# Fitting a minibinder to an ESAT-6-like protein

The binder covers a long, mostly helical surface of an ESAT-6-like protein, where leucines, methionines and aromatic rings lie among polar side chains.

Target sequence: MANQFTVTTAELNQKAGELRANNRNLTTQIENLKNQHSALHGMWEGEAKNAFDKAFNQDIQQMHDFYTEINKYVDKLAEIAKTYEQAEARNVETAHIRTYK

Starting binder, 90 residues: DEEEEEIEELMKELKALAEEISKIDSEGGKFLAALMSKPKSKVKKLKAAASSSSSSSSSEIFKAIKKLLKAALKVFKTLAINIATIADIQ

Here is the predicted structure of the unmutated complex.
Amino acid sequence: MANQFTVTTAELNQKAGELRANNRNLTTQIENLKNQHSALHGMWEGEAKNAFDKAFNQDIQQMHDFYTEINKYVDKLAEIAKTYEQAEARNVETAHIRTYK
Amino acid sequence: DEEEEEIEELMKELKALAEEISKIDSEGGKFLAALMSKPKSKVKKLKAAASSSSSSSSSEIFKAIKKLLKAALKVFKTLAINIATIADIQ
């Protein structure tokens, strides 16, 4: 990919941390959503229930897939930020030695 | 009929969130917008079924619909934050 990031290394680390924290919350929230669906599911009978359940389970699977993609993205961001930090550390050391007087 | 009022307030929150998500032109935004449209039709159908009953069972069903919608909104808000954060990086 061409240059796709417009944020600083510090901002990248901050955003990656936010994504990871929110994604941890997401799993708990998805489980609670499943519990509320299960409670509602028990309140009626018949074929309309089965169609509703199938659609709901498909939606839940899509949410889990998105959760997985966010984790992959966060891991990639962490790797990129580490690379930038190493390059930044060399640049700061060089500038400190020769230019800041 | 406090449960129905609370359900309507939650539906207003869902609508407001969907409007915010529509501003994000990304694959994540499209995914979430499509996912958010499904609770609206489901809640409408469930409210209609519950309203055909005049018993205390109707009140229990409305309570369960409210809880389901609250849980769905929480999931959608977290997804929206993630999608917006990704858009800010990119």
């Amino acid at each position: 990919m061409a240059n796709q990031f417009t944020v600083t290394t510090a901002e990248l680390n901050q955003k990656a941390g936010e994504l990871r924290a929110n994604n941890r919350n997401l799993t708990t929230q998805i489980e609670n959503l499943k519990n509320q669906h299960s409670a509602l599911h028990g309140m009626w009978e018949g074929e309309a229930k089965n169609a509703f359940d199938k659609a709901f389970n498909q939606d839940i699977q899509q949410m889990h897939d998105f959760y997985t993609e966010i984790n992959k993205y966060v891991d990639k961001l962490a790797e990129i930020a580490k690379t930038y930090e190493q390059a930044e550390a060399r640049n700061v050391e060089t500038a400190h030695i020769r230019t800041y007087k | 009929d406090e449960e129905e009022e609370e359900i309507e307030e939650l539906m207003k929150e869902l609508k407001a969130l969907a409007e915010e998500i529509s501003k994000i032109d990304s694959e994540g935004g499209k995914f979430l917008a499509a996912l958010m449209s499904k609770p609206k039709s489901k809640v409408k159908k469930l409210k209609a079924a519950a309203s055909s009953s005049s018993s205390s069972s109707s009140s229990e069903i409305f309570k369960a619909i409210k809880k389901l919608l609250k849980a769905a909104l929480k999931v959608f808000k977290t997804l929206a934050i993630n999608i917006a954060t990704i858009a800010d990086i990119q």

The binder meets this surface with its second and third helices. Nothing here is measured in a lab: both structures and outcomes are computed. Each trial applies a few swaps to the current lead, initially the starting binder. Target residues are labelled as such; all others are the binder's.

## Leu46→Gln/Ile89→Val/Gln90→Asn

What comes of a polar swap in helix 2 and two shorter terminal side chains?

Computed binding goes down sharply. The original residues touch target Leu40, Trp44 and Phe52 (Leu46), target Phe5 and Lys15 (Ile89), and target Tyr73 (Gln90). The variant cannot be placed reliably. Glutamine may suit Leu46's oily surroundings poorly.

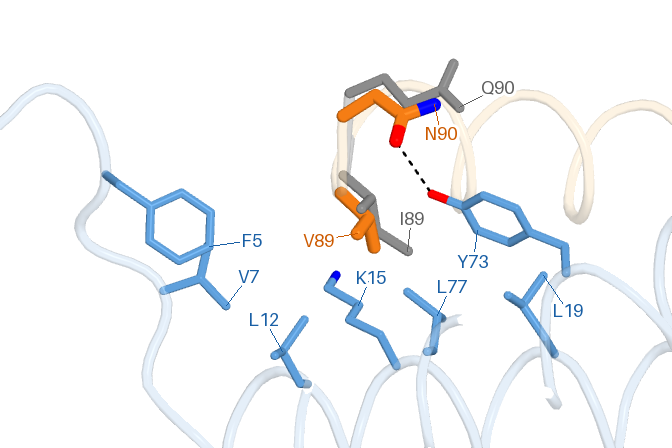
Ile89→Val/Gln90→Asn near target Phe5, Lys15 and Tyr73, with old side chains gray, new ones orange and target residues blue. These views use one predicted model apiece and draw its polar contacts as dashes; the text follows the consensus of the predictions, so the two can differ.

## Ile65→Val/Lys74→His/Ile89→Tyr

How does helix 3 take these swaps?

They are predicted to be very damaging. Beforehand, Ile65 grazes target Leu40, Lys74 rests on target Gln29, and Ile89 meets target Phe5 and Lys15. No dependable arrangement emerges afterwards, so the cause stays open.

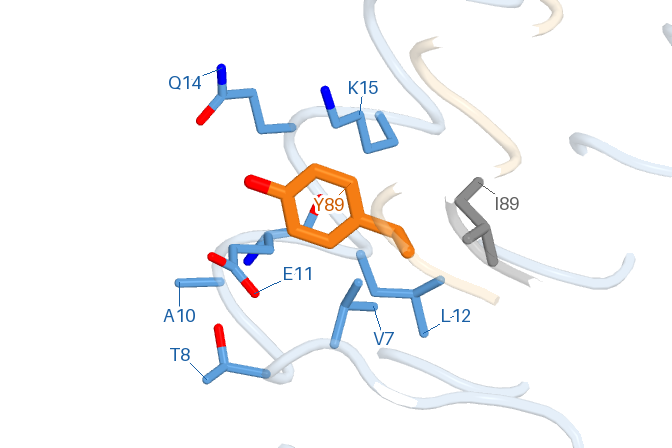
Ile89→Tyr, overlaid on the earlier pose, near target Val7, Leu12 and Lys15.

## Leu35→Ala/Asn82→Val/Ile83→Val

What do small nonpolar residues do here?

The variant underperforms in silico and docks differently. Position 35 leaves target Asp59 and Met63, while position 83 moves from target Phe66 to Tyr73. Val82 meets target Leu77 instead of Leu19, and its side chain cannot make asparagine's hydrogen bond to target Asn22.

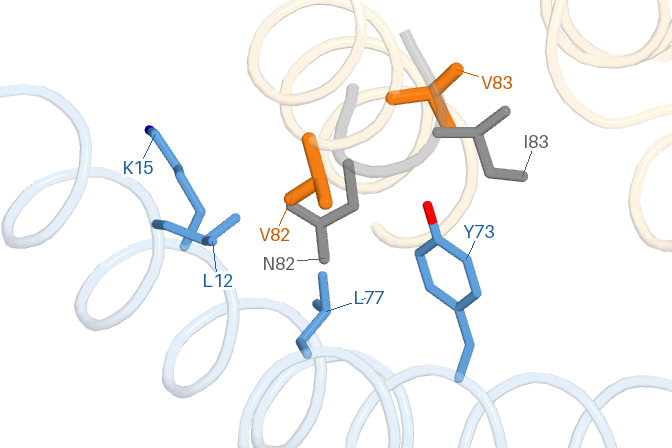
Asn82→Val/Ile83→Val near target Tyr73 and Leu77, with the old binder overlaid on the new pose.

## Phe31→Leu/Thr85→Ile

What if a ring and a hydroxyl give way to aliphatic groups?

Computed binding falls. Leu31 keeps target Gln62 but misses target Phe66, and Lys38 loses its salt bridge to target Asp59. Ile85 touches target Lys15 and Leu19 just as threonine does, so the helix 2 losses seem the likelier cause.

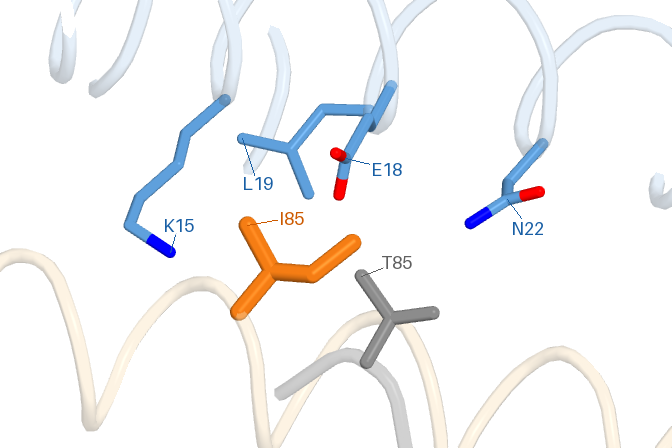
Thr85→Ile beside target Lys15 and Leu19.

## Leu68→Phe/Ile83→Met

How do longer hydrophobic side chains fare in helix 3?

This pair is predicted to be damaging. Phe68 exchanges target Phe52 for Met63 and Phe66, while Met83 moves from target Phe66 to Tyr73. The binder shifts and Lys38's salt bridge breaks, suggesting that the new packing comes at the old fit's expense.

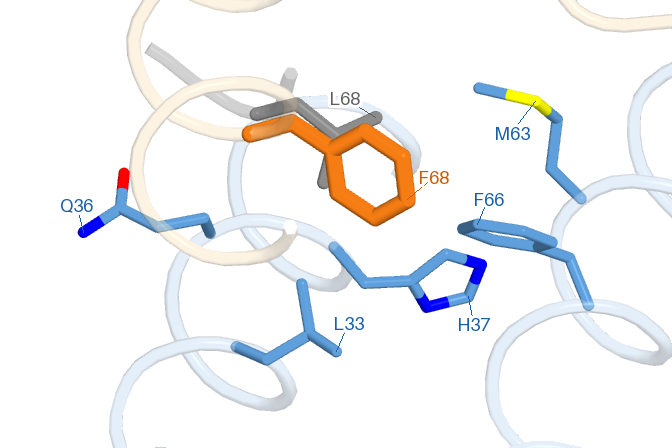
Leu68→Phe near target Leu33, Met63 and Phe66, with the old binder overlaid on the new pose.

## Ile65→Thr/Ala71→Ile/Leu79→Ile

What follows from placing these beta-branched residues in helix 3?

The design underperforms in silico. Ile71 extends from target Leu33 to Asn32 and Gln36, while Val75 loses target Leu33. Thr65 and Ile79 keep their predecessors' partners. Crowding is possible, as is strain from side chains that branch near the helical backbone.

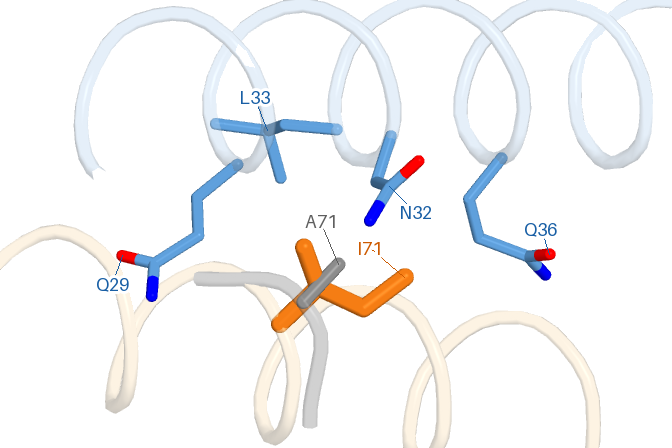
Ala71→Ile beside target Asn32, Leu33 and Gln36.

## Lys38→Arg/Lys45→Arg

Does the kind of positive charge on helix 2 matter?

Computed binding barely moves, and the starting binder remains the current lead. Arginine preserves the salt bridge from position 38 to target Asp59, and neither side chain at 45 makes a lasting contact.

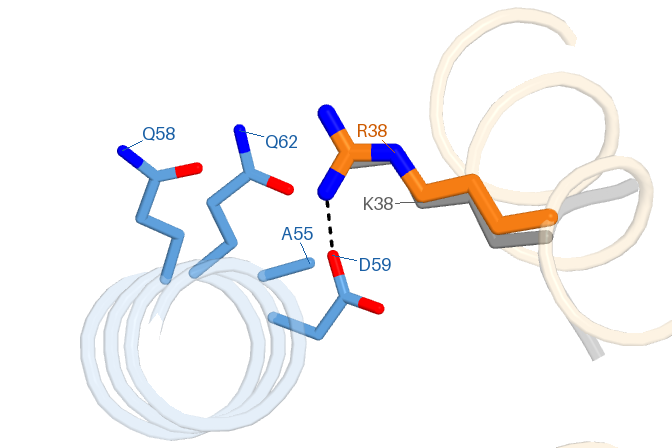
Lys38→Arg beside target Asp59.

## Ala72→Gly/Val75→Ile

What happens when one position loses a carbon and another gains one?

The variant underperforms badly in silico. Position 72 still skims target Leu33, and 75 still meets target Gln29, Ile30, Leu33 and Met63, so local contacts offer no explanation. Farther off, Lys38's salt bridge disappears. Flexible glycine may loosen helix 3.

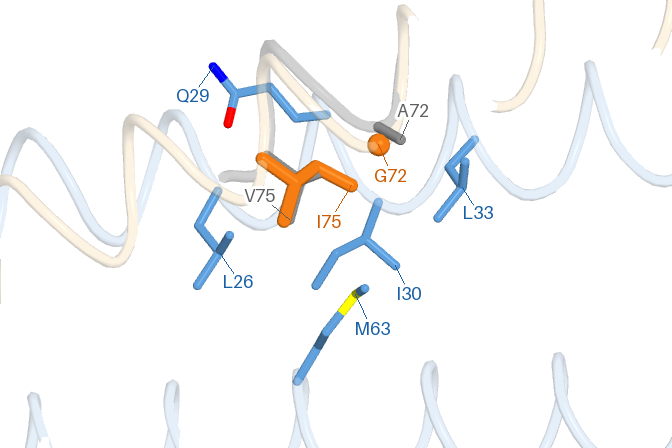
Ala72→Gly/Val75→Ile near target Ile30, Leu33 and Met63.

## Lys42→Asn/Ala49→Tyr/Leu68→Tyr

What do an asparagine and two tyrosines change?

Together they are predicted to be advantageous, and all three enter the current lead. Where alanine has no stable partner, Tyr49 in helix 2 lies against target loop residues Trp44 and Glu45 and hydrogen-bonds to the backbone of target Met43 and Glu45. Tyr68 adds target Leu40 and Phe56 while dropping target Gln36. Asn42 retains target Phe52 but forfeits lysine's salt bridge to target Asp59. Broader aromatic packing plausibly helps, though no swap is tested alone.

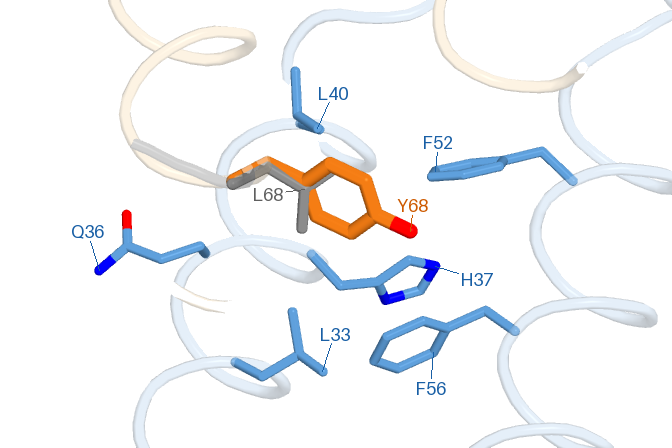
Leu68→Tyr among target Leu33, His37, Leu40, Phe52 and Phe56.

## Asn42→Asp/Val75→Ile/Thr85→Ile

How does the current lead respond to an acid and two isoleucines?

The swaps are predicted to be tolerated, but are not kept. Asp42 stays on target Phe52, Ile75 adds target Leu26, and Ile85 retains target Lys15 and Leu19. This casts suspicion on the earlier companions of these isoleucines, Gly72 and Leu31, although the background now differs.

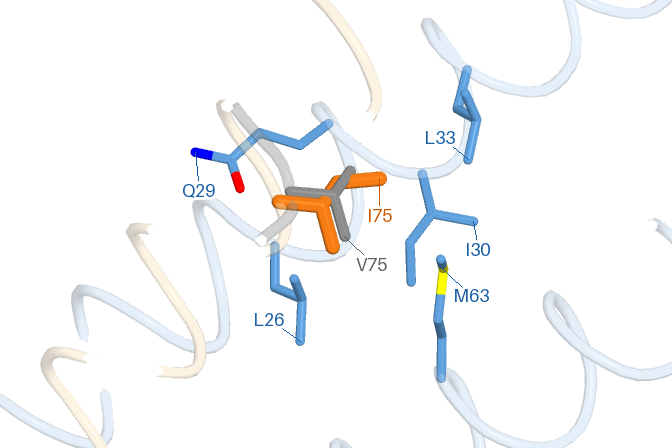
Val75→Ile among target Leu26, Ile30 and Met63.

## Lys67→Asn/Ile89→Leu

Does removing a charge and moving a branch make a difference?

Computed binding holds about level, and the current lead stays. Asn67 keeps target Gln36. Leu89 adds target Val7 to Phe5 and Lys15 but loses backbone hydrogen bonds to target Thr6, perhaps an even trade.

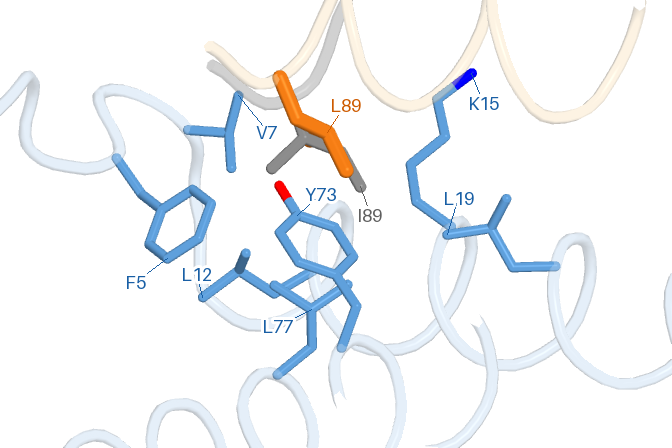
Ile89→Leu near target Phe5, Val7 and Lys15.

## Tyr68→Ile/Phe76→Lys

What if helix 3 gives up two rings?

The predicted damage is large. Ile68 retains most of tyrosine's partners but loses target Leu33, Lys76 abandons target Met63, and the binder shifts. A charged side chain is probably a poor substitute for phenylalanine against methionine.

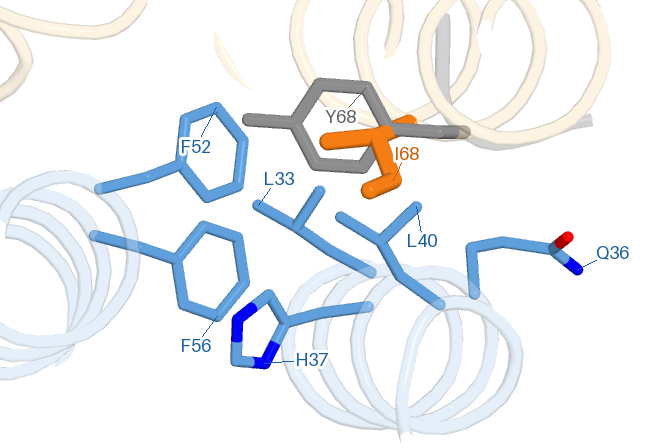
Tyr68→Ile among target Leu33, Leu40, Phe52 and Phe56.

## Phe76→Val/Ile89→Tyr

And if one ring goes while another appears near the tip?

Computed binding drops steeply. Val76 no longer reaches target Met63, and Tyr89 keeps target Lys15 but loses target Phe5 and Thr6. Both replacing Phe76 and introducing Tyr89 also figure in earlier large losses, so either could be responsible.

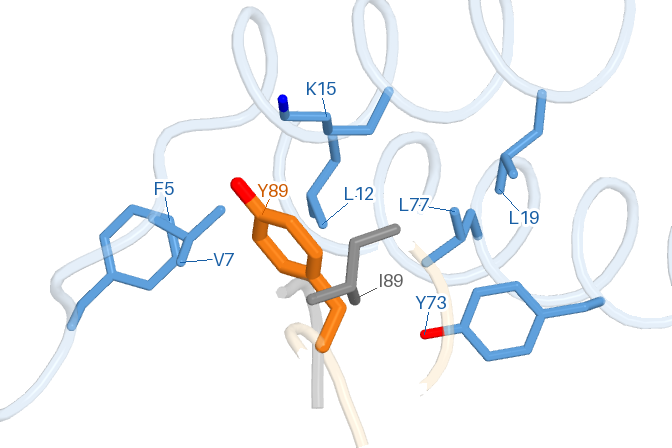
Ile89→Tyr near target Phe5, Lys15 and Leu19.

## Phe31→Tyr/Ile61→Met/Leu79→Ile

Where do three conservative swaps leave the design?

It performs about the same in silico, so none is carried forward. Tyr31 keeps target Gln62 and Phe66, Ile79 keeps target Leu26 and Phe66, and Met61 moves from target Met43 to Trp44. Similar packing seems to suffice, even though Tyr49 loses one hydrogen bond.

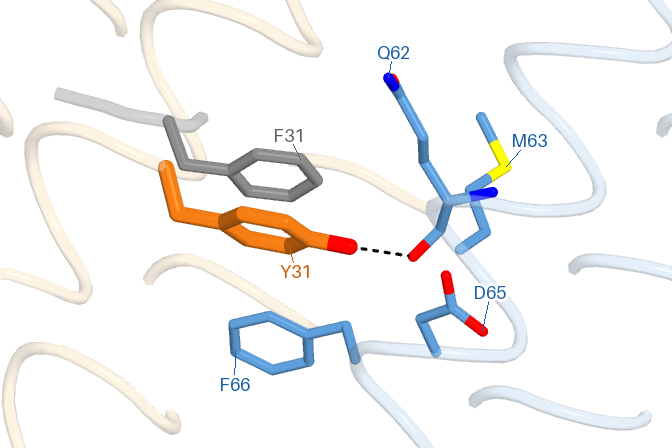
Phe31→Tyr beside target Gln62 and Phe66.

## Glu60→Tyr/Val75→Tyr/Gln90→Leu

What is the effect of two more tyrosines and a nonpolar final residue?

The combination is predicted to be severely damaging. Tyr60 gains closer contact with target Met43, but Tyr75 trades target Gln29 and Leu33 for Leu26, and Leu90 loses the hydrogen bond to target Tyr73. A ring may be too bulky for valine's place.

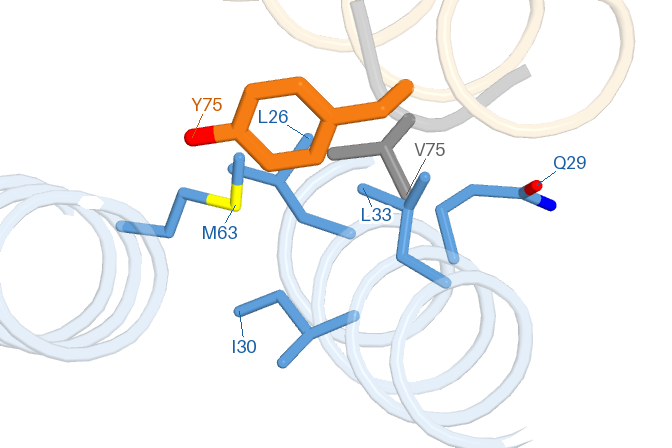
Val75→Tyr among target Leu26, Ile30 and Met63.

## Lys38→Arg/Glu60→Asp/Ile65→Ser

How do two charge-preserving swaps behave alongside a serine?

Computed binding goes down. Arg38 still pairs with target Asp59, and positions 60 and 65 remain at the fringe, yet Leu35 loses target Asp59 and Met63. Since Arg38 is tolerated earlier, one possibility is that Ile65 supports the binder's own fold.

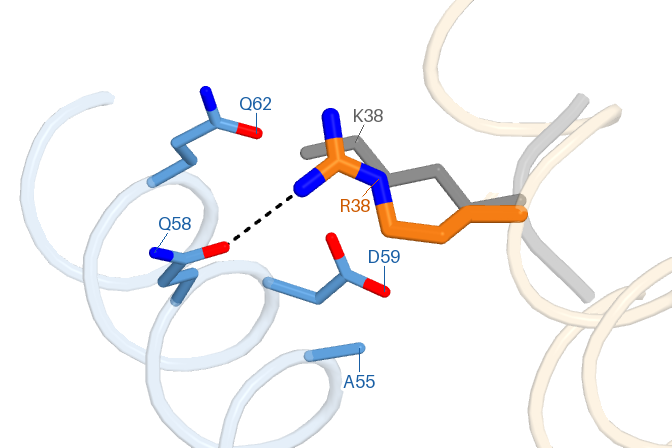
Lys38→Arg near target Asp59 and Gln62.

## Glu60→Asp/Tyr68→Gln

What results from a shorter acid and an amide in place of a ring?

This variant underperforms by a wide margin in silico and has no trustworthy placement. Glu60 only brushes target Met43, whereas Tyr68 fills a largely hydrophobic hollow, making the lost ring the more plausible cause.

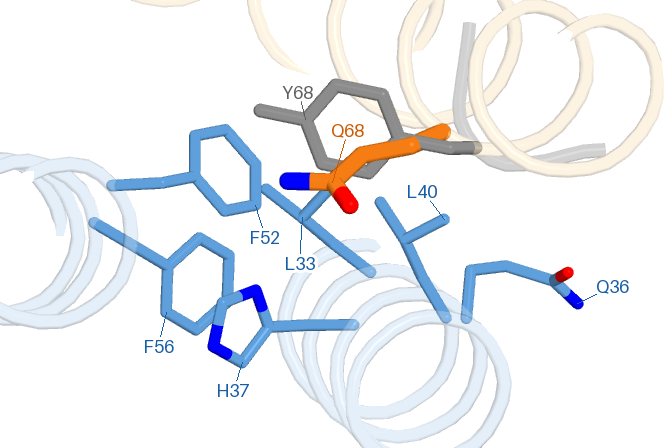
Tyr68→Gln with target Leu33, Leu40, Phe52 and Phe56.

## Phe31→Gln/Ile89→Leu

How does a glutamine in helix 2 combine with a leucine near the tip?

The pair outperforms the current lead in silico and is kept. Gln31 retains target Phe66, while Leu35 takes up target Gln62. Leu89 leaves target Phe5 and Thr6 for Leu77, still touching target Lys15. Val75 gains target Leu26, and Asn82 gains target Ile70. Helix 3 may sit better along the target's helices, but Leu89 brings no gain alongside Asn67, and neither swap can claim the credit alone.

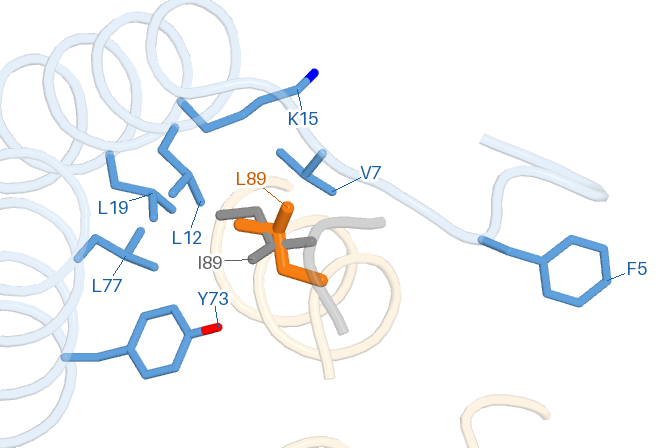
Ile89→Leu near target Phe5, Lys15 and Leu77.

## Which design comes out ahead?

The best in silico carries Phe31→Gln/Lys42→Asn/Ala49→Tyr/Leu68→Tyr/Ile89→Leu. It outperforms the start, and its interface is predicted with confidence.

Final sequence: DEEEEEIEELMKELKALAEEISKIDSEGGKQLAALMSKPKSNVKKLKAYASSSSSSSSSEIFKAIKKYLKAALKVFKTLAINIATIADLQ

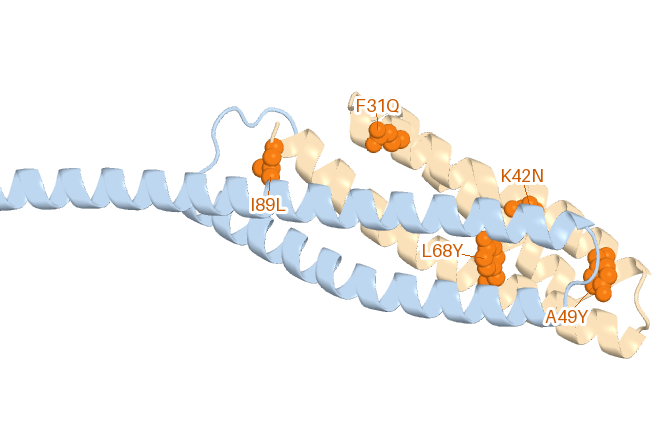
The final complex, with the target pale blue, the binder pale orange and side chains that differ from the start as orange spheres.

## What does this target want from a binder?

The predictions favor a long hydrophobic face with well-placed rings. Tyr68 fills the hollow between target Leu33, His37, Leu40, Phe52 and Phe56. Tyr49 covers target Trp44 and hydrogen-bonds to the nearby backbone, while Phe76 and Leu35 meet target Met63. Aliphatic side chains suit other sites: leucine at 46, valine or isoleucine at 75, and leucine or isoleucine at 79 and 89.

The favored design also keeps polar links, from Lys38 to target Asp59, Thr78 to target Gln29, and Asn82 to target Asn22. Position 31 accepts phenylalanine, tyrosine or glutamine, each of which reaches target Phe66.

Because the swaps come in groups, the warnings are inferences. The predictions argue against glutamine at 46 or 68, glycine at 72, tyrosine at 75 or 89, and giving up Ile65 or Phe76. They also disfavor combinations that gain local contacts while displacing the binder as a whole.